# Reshaping a Three-Helix Minibinder, One Candidate at a Time

The target is a PIN-like domain-containing protein from Pseudomonadaceae.

Target sequence: MQTKYALLDLENIQPASLEKFQKEGFSLKVFVGANQPKISVELAQEIQGFGERAQYIRVQESGKNALDFYIAFYMGQLSCKEPSCQIVVISKDTGYDPLLKHMRSIGVKSSRVGTTQAKAPPPASTKATTKKTPTQMSLQERVQFAKKHLIKANKAKPAKLSTLATDLHSKFQKKLTTQAVQALIDELIKQGIVVDNQGSISYQLTP

Starting minibinder: MDLDDLSEEDLEYLRRNKKMAIFLAVPYLAKKGISFDNFEEFLRLFSQLPEEEQKEVFENFARDILKAKKQ

In silico complex, binder last:
């Protein structure tokens, strides 16, 4: 039986919901900083729903970053006592990511979740694929990646094909050949995502 | 580990990733049969190790984190 731990960093997140972790059988550890004297009633009620699987851990030291060192200590302790456990850090602090990557490299199932980024419903497509390098992507995968990038660019979208080519080459980490970038642009035009208007381009980006 | 050869950028990166040093030090104490219940006790017990052993943990941390940065 795999034990699952959610480590909540209250200094860097006010979670929208902990229900997923409760339903999935996680044990919850709530790290409370010395200078964080209050939580909302709604959060307290969610934590109470874990019953005996929830524990408050008060950080006694008032120094900066003391809470994240406590979390790192607990991850080390849990990993030693229960090598097959799963650990999720609930925090907006990306400073945990190098440690979590190391933990995964030594076989500890671990990740970080930032709940202030609302969990948008998954897109209609299934996320069954592992992350691919640019050269491993199919043409259609590259089209979807480019479309997503252009939607995020908002008002900073390239206005000319040459600038678009430079932008996409850089976004694919310069790993695609010039020819592959051109083939991608041709496909974007063919699908109507990019429209060439006599030297200027415009976009037809749907969510 | 040749700490004198580290750039200022590398030293800053190590400082930002001290969490990994704590993570690595926990199994080091456990391997020696030293038990502890909380972080404060852990820190006290780690500080009681010979300086050579404390240095070994720090060198392992520096090697691992700087290797990961360069990849």
């Amino acid at each position: 039986m795999q034990t699952k731990y959610a480590l909540l960093d209250l200094e860097n997140i006010q979670p929208a919901s902990l229900e997923k972790f409760q339903k999935e059988g996680f044990s919850l550890k709530v790290f409370v900083g010395a200078n964080q004297p209050k939580i909302s009633v709604e959060l307290a009620q969610e934590i109470q729903g874990f019953g005996e699987r929830a524990q408050y851990i008060r950080v006694q030291e008032s120094g900066k970053n003391a809470l994240d060192f406590y979390i790192a200590f607990y991850m080390g302790q849990l990993s030693c006592k229960e090598p097959s456990c799963q650990i999720v850090v609930i925090s907006k602090d990306t400073g945990y990511d190098p440690l979590l990557k190391h933990m995964r490299s030594i076989g500890v199932k671990s990740s970080r979740v930032g709940t202030t980024q609302a969990k948008a419903p998954p897109p209609a497509s299934t996320k069954a694929t592992t992350k691919k390098t640019p050269t491993q992507m199919s043409l259609q995968e590259r089209v979807q990646f480019a479309k997503k990038h252009l939607i995020k660019a908002n008002k900073a979208k390239p206005a000319k094909l040459s600038t678009l080519a430079t932008d996409l080459h850089s976004k694919f980490q310069k790993k695609l050949t010039t020819q592959a970038v051109q083939a991608l642009i041709d496909e974007l035009i063919k699908q109507g995502i990019v429209v060439d208007n006599q030297g200027s381009i415009s976009y037809q980006l749907t969510p | 580990m040749d700490l004198d050869d580290l750039s200022e950028e590398d030293l800053e990166y190590l400082r930002r990733n001290k969490k990994m040093a704590i993570f690595l030090a926990v199994p080091y104490l456990a391997k020696k049969g030293i038990s502890f219940d909380n972080f404060e006790e852990f820190l006290r017990l780690f500080s009681q190790l010979p300086e050579e052993e404390q240095k070994e943990v720090f060198e392992n941390f520096a090697r691992d984190i700087l290797k990961a940065k360069k990849q």

Every structure and every change in binding described here was computed by a prediction model, and none was measured in the lab.

1. The first candidate carried three edits: K18R on helix 1, F36L in the loop that follows, and F39N at the start of helix 2. Its predicted effect was strongly negative, so the parent sequence stayed as it was. In the parent, the binder's Lys18 lay against the target's Phe69, Phe36 touched the target's Phe73, and Phe39 covered the target's Phe69, Tyr70 and Phe73. The model could not settle on a placement for the new side chains, so their contacts cannot be read. Putting polar Asn39 where an aromatic ring had met other aromatic rings probably hurt, but the three edits cannot be separated.

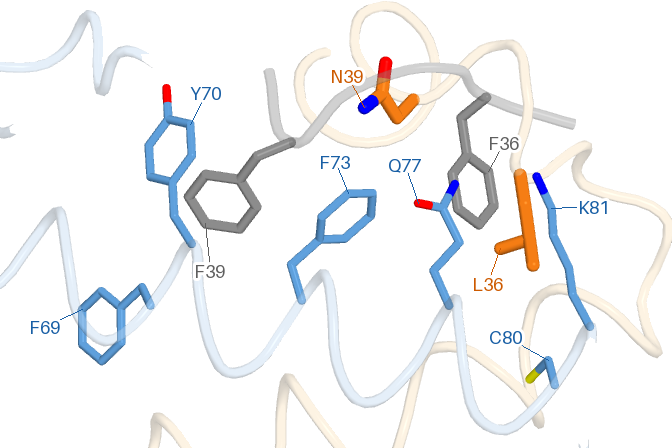
F36L and F39N laid onto the earlier design's pose, with the old side chains in gray, the new ones in orange and target residues including Phe69, Tyr70 and Phe73 in blue. In every panel, a dashed line is a polar contact in that particular model; a bond that most other predictions lack is treated as absent in the text.

2. The second candidate made a single edit, P27R, near the end of helix 1. It was predicted to bind far more tightly, and Arg27 was carried forward. The binder's Pro27 had touched only the target's Cys80. Arg27 kept that contact, added one with the target's Ile106, and formed a hydrogen bond to the target's Ser79. A likely reason is that the long, polar arginine side chain could reach more of the target than the compact proline. Some contacts also shifted elsewhere: the binder's Met20 now met the target's Pro98, and the backbone of Gln71 hydrogen-bonded to the target's Lys101.

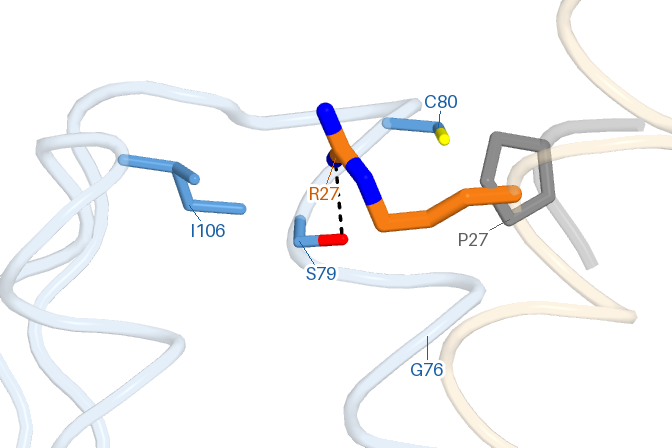
P27R beside the target's Gly76, Ser79, Cys80 and Ile106.

3. Next came N17H and L24F on helix 1, together with A68S on helix 3. This candidate was disfavored by the calculation, and the parent sequence was kept. The edited positions themselves looked little changed: residue 17 still touched the target's Pro98, residue 24 still touched the target's His102, and residue 68 remained at the edge of the target's Lys101. The visible losses were elsewhere, in Met20's contact with Pro98 and the Gln71 backbone hydrogen bond to Lys101. The contacts do not show which edit was responsible.

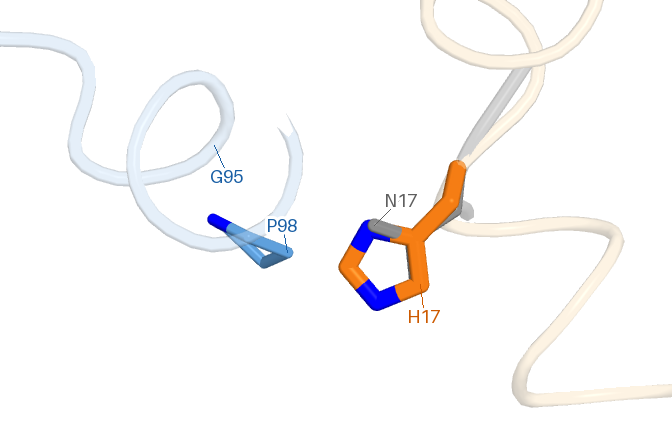
N17H beside the target's Gly95 and Pro98.

4. This candidate combined K19A, M20H and I22V on helix 1 with D37M in the loop. It was predicted to bind more weakly and was not adopted. In the parent, the binder's Lys19 formed a salt bridge with the target's Asp68 and also lay against Gly95 and Tyr96. Ala19 kept contact with Asp68 and gained Phe69, but lost the rest. His20 no longer met the target's Pro98, while Val22 kept all of Ile22's contacts. One plausible contributor is that small, neutral Ala19 offered neither the charge nor the bulk of the lysine it replaced.

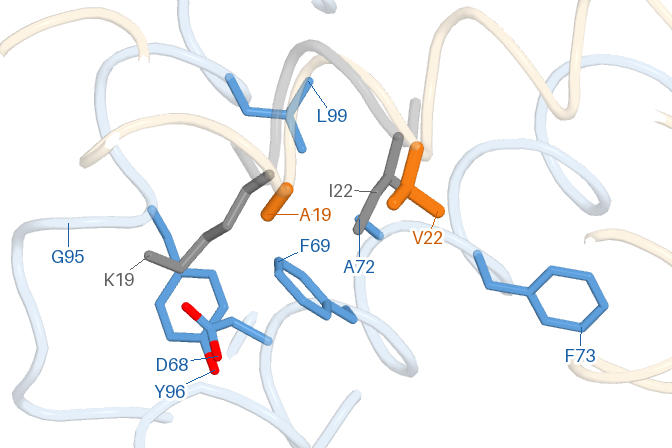
K19A and I22V beside target residues including Asp68, Phe69, Gly95 and Tyr96.

5. I22V was then tried by itself, in the middle of helix 1. The calculation saw essentially no change, and the parent sequence kept Ile22. Both side chains lay against the target's Phe69, Ala72 and Phe73. Valine is slightly smaller than isoleucine but just as greasy, which probably explains why the swap made so little difference in this setting.

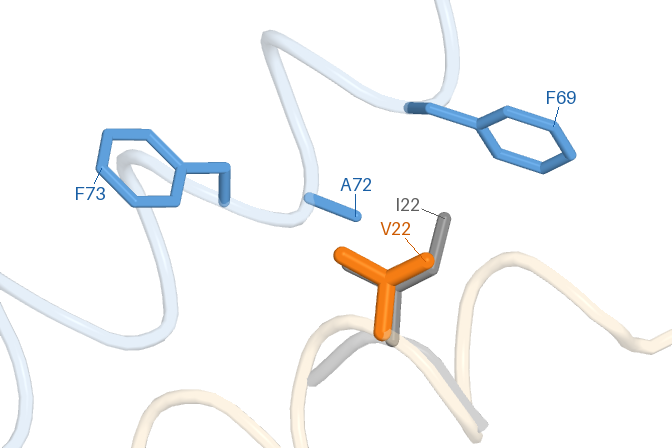
I22V beside the target's Phe69, Ala72 and Phe73.

6. K18A, K19Q and F39Q came next, two on helix 1 and one on helix 2. The predicted effect was strongly negative, and none was kept. Ala18 still touched the target's Phe69. Gln19 lost the salt bridge to the target's Asp68, along with the contacts to Gly95 and Tyr96, and met Phe69 and Leu99 instead. Gln39 held on to the target's Tyr70 and Phe73 but lost Phe69. The loss of an aromatic side chain at position 39 may have mattered, although the edits at 18 and 19 came with it.

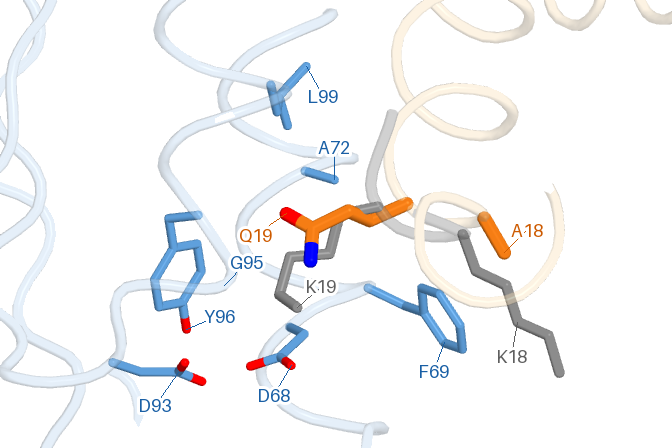
K18A and K19Q beside target residues including Asp68, Phe69, Gly95 and Tyr96.

7. This candidate brought together N17V and V26I on helix 1 and Q71D at the C-terminal end. It was predicted to bind more weakly, so the parent sequence stood. Val17 lost the contact with the target's Pro98, Ile26 kept the target's Phe73 and Gly76 but not Gln77, and Asp71 lost the backbone hydrogen bond to the target's Lys101. The binder's unedited Arg15 gained a salt bridge with the target's Asp68 and a hydrogen bond to the backbone of Asn65. Those gains evidently did not make up for the losses in the model, but no single edit can be blamed.

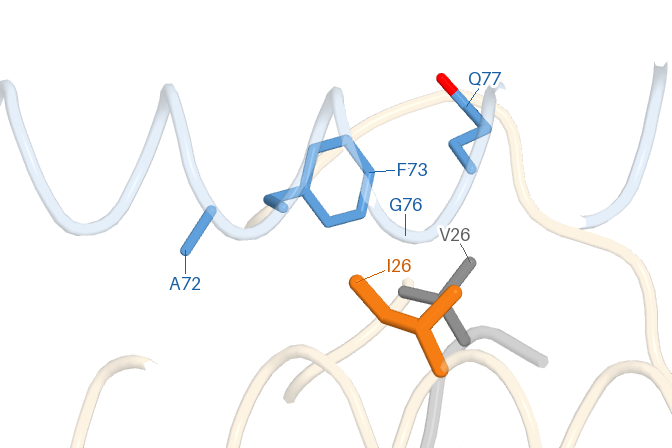
V26I beside the target's Ala72, Phe73, Gly76 and Gln77.

8. Y13F was a lone edit early in helix 1. It was disfavored by the calculation, and Tyr13 was retained. In the parent, Tyr13 only grazed the target's Pro98, whereas Phe13 rested against it more fully. Removing the hydroxyl nevertheless came with losses elsewhere, including Met20's contact with Pro98 and the Gln71 backbone hydrogen bond to Lys101. The contacts at position 13 alone do not explain the result.

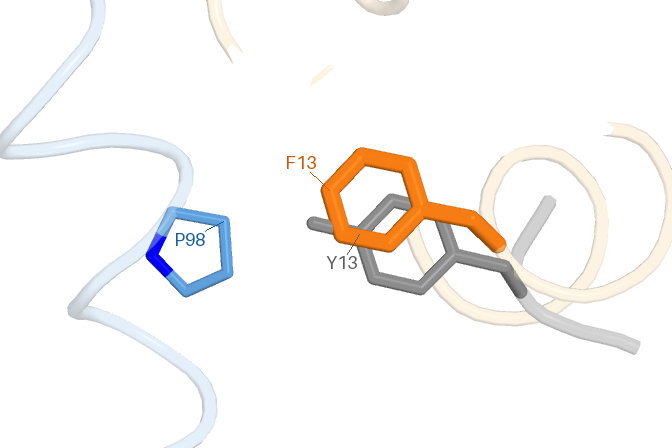
Y13F beside the target's Pro98.

9. F23S, also made alone, changed a residue in the middle of helix 1. It was predicted to bind more weakly and was dropped. The binder's Phe23 had met seven target residues: Met75, Gly76, Ser79, Leu99, His102, Met103 and Ile106. Ser23 kept only Leu99, though its side chain gained a hydrogen bond to the backbone of the target's Ala72. The likely reason is size and polarity: a small polar side chain could not fill the space of a large greasy ring.

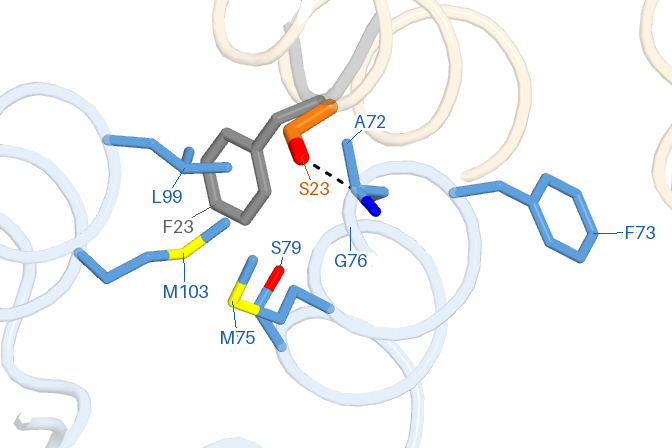
F23S beside target residues including Ala72, Met75, Leu99 and Met103.

10. Three edits followed together: A30G on helix 1, F42L on helix 2 and A68Y on helix 3. The predicted effect was strongly negative, and the parent sequence was unchanged. Tyr68 gained contacts with the target's Lys101 and His102 and hydrogen bonds to His102 and Ser105. Leu42 still touched the target's Phe73, but Gly30 barely met Cys80. Elsewhere, Arg27 lost Cys80 and Phe39 lost Phe69. Extra contacts at one edge did not rescue the group, and the reason for so large a drop remains unclear.

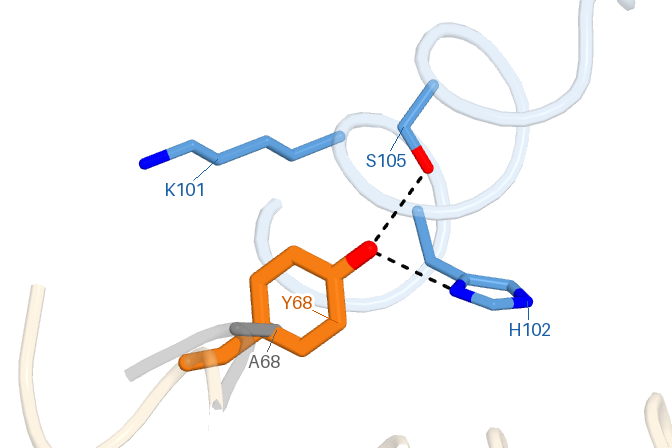
A68Y beside the target's Lys101, His102 and Ser105.

11. This candidate carried E9D and K19F on helix 1, with F39Y and E40R on helix 2. It was predicted to bind more tightly, and all four edits were carried forward. Residue 9 had no steady target contact before or after. Phe19 gave up the salt bridge with the target's Asp68 but lay against Asp68, Phe69 and Tyr96. Tyr39 kept the same three aromatic neighbors as Phe39. The binder's Glu40 had sat near the like-charged Glu61 of the target; Arg40 formed a salt bridge with Glu61 and a hydrogen bond to Gln60. Replacing repulsion with attraction probably helped, though the group hides each edit's share.

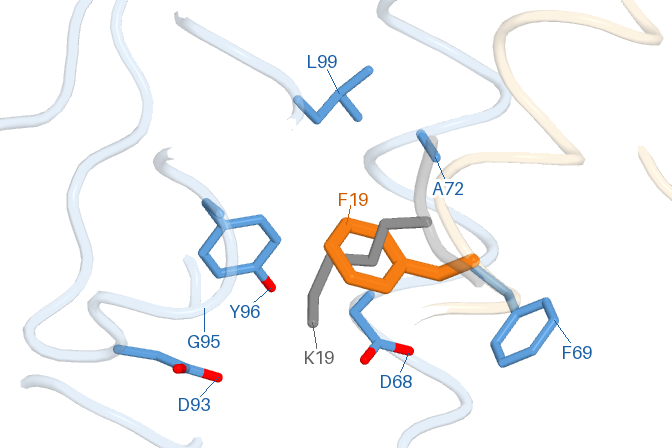
K19F beside target residues including Asp68, Phe69, Gly95 and Tyr96.

12. From the new parent sequence, the next edits were F19L on helix 1, D37N in the loop, R40Q on helix 2 and I65V on helix 3. Together they were disfavored by the calculation and were not kept. Leu19 retained the target's Asp68, Phe69 and Tyr96 and added Ala72. Gln40 exchanged the salt bridge with the target's Glu61 for a hydrogen bond to it, and Val65 lost a marginal contact with Pro98. Loss of the opposite-charge pairing at position 40 is one plausible cause among several.

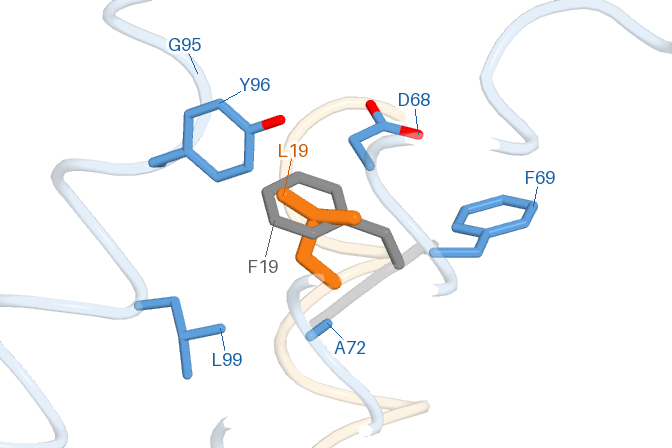
F19L beside target residues including Asp68, Phe69, Ala72 and Tyr96.

13. Y39F was tested alone on helix 2. It was predicted to bind far more weakly, and Tyr39 stayed. Both rings met the target's Phe69, Tyr70 and Phe73, so the direct contacts do not account for the size of the drop. The edit removed only a hydroxyl, which suggests that this polar group mattered to the model. Elsewhere, Arg40 lost its hydrogen bond to the target's Gln60, and Arg27 lost contact with Ile106.

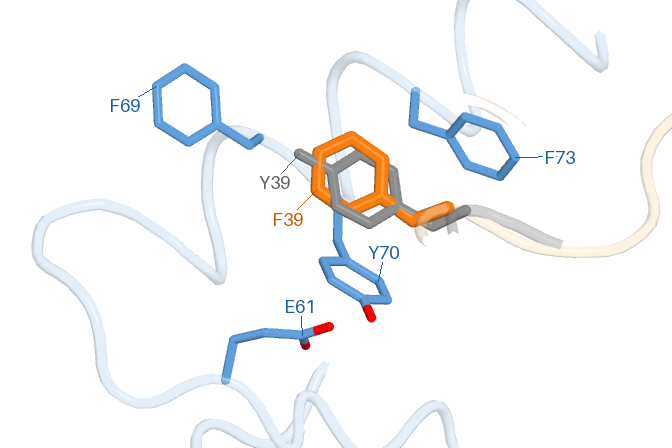
Y39F beside the target's Glu61, Phe69, Tyr70 and Phe73.

14. Y13R and I22V on helix 1 were joined by F36Y in the loop. The predicted effect was strongly negative, and the parent sequence remained in place. Arg13 lost the slight contact with the target's Pro98, while Val22 again matched Ile22's contacts. Tyr36 still touched the target's Phe73 but lost the backbone hydrogen bond to Gln77. Since I22V had been neutral alone, the trouble more likely involved position 13 or 36, though a combined effect cannot be excluded.

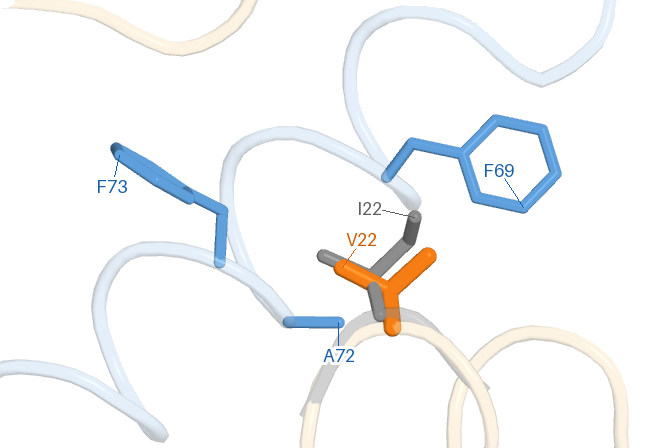
I22V beside the target's Phe69, Ala72 and Phe73.

15. Another three-part candidate made F19H on helix 1, F42M on helix 2 and D64I on helix 3. It was favored by the calculation, and all three edits were carried forward. His19 kept the target's Asp68 and Phe69, exchanged Tyr96 for Leu99, and formed a side-chain hydrogen bond to the backbone of Gly95. Met42 still met the target's Phe73, and Ile64 still met His102. A ring that could also hydrogen-bond may have helped at position 19, but the edits were not tested separately.

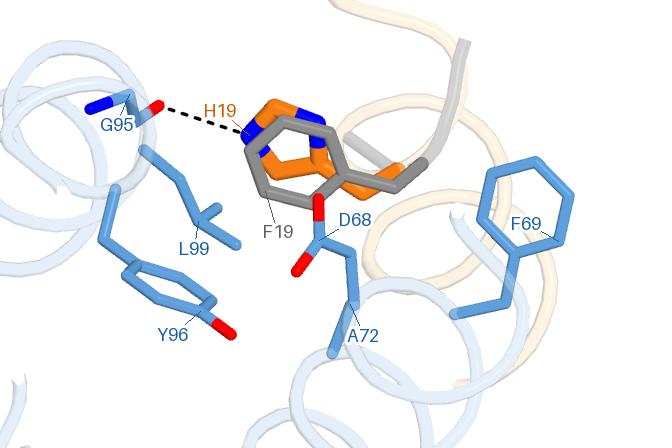
F19H beside target residues including Asp68, Phe69, Gly95 and Leu99.

16. The last candidate combined L11Q and K31R on helix 1, Y39F on helix 2 and E59Q on helix 3. It was predicted to bind far more weakly and was set aside. Leu11, Lys31 and Glu59 had made no steady target contacts, whereas Tyr39 lay against the target's Phe69, Tyr70 and Phe73. The model gave no dependable placement for the new side chains. Y39F had caused a large predicted loss alone, so it probably contributed here too, but the other edits may have added to it.

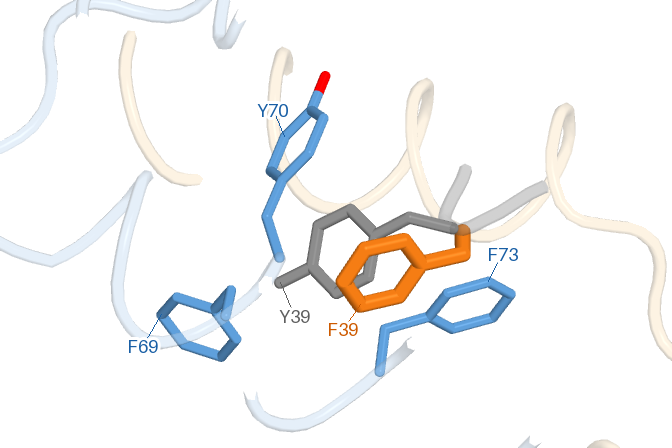
Y39F beside the target's Phe69, Tyr70 and Phe73.

The best design overall was therefore the candidate with F19H, F42M and D64I, built on the earlier gains. Relative to the start, it carries E9D, K19H, P27R, F39Y, E40R, F42M and D64I, and it was predicted to bind far more tightly.

Final design: MDLDDLSEDDLEYLRRNKHMAIFLAVRYLAKKGISFDNYREMLRLFSQLPEEEQKEVFENFARIILKAKKQ

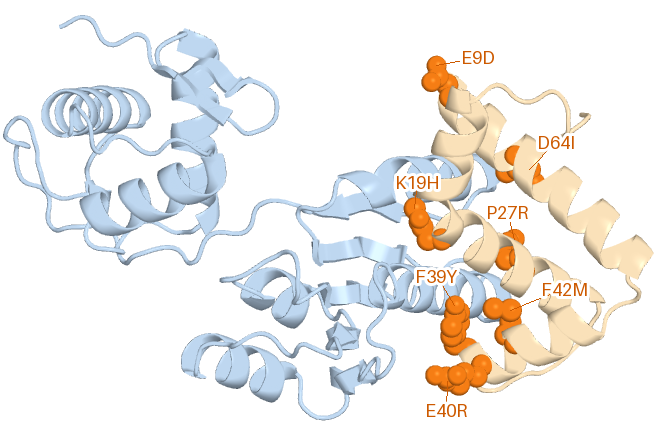
The whole final complex, with the target in pale blue, the binder in pale orange and the side chains that differ from the start as orange spheres.

Taken together, the predictions favor a binder whose first helix presents a greasy face to this target, with polar groups placed around it. Position 23 wants a large hydrophobic side chain such as Phe, and serine is a poor substitute. Position 22 accepts either Ile or Val. At 27, Arg is strongly preferred to Pro, reaching Ser79, Cys80 and Ile106 on the target. Position 39 wants an aromatic ring, and in the later design Tyr clearly outperformed Phe; Asn and Gln appeared only in groups that fared much worse. Tyr is also the safer choice at 13.

Other lessons are less certain because the edits came together. Position 19 seems to suit a ring, with Phe and then His appearing in improved candidates, while Ala, Gln and Leu appeared in weaker ones. Position 40 probably wants a positive charge facing the target's Glu61, and a negative one is best avoided there. Position 42 needs a hydrophobic side chain against the target's Phe73, and Met served in the best design. Phe36 is worth keeping, since both groups that replaced it fared much worse. Finally, added contacts alone are a poor guide: Tyr68 gained several, yet its candidate was strongly disfavored.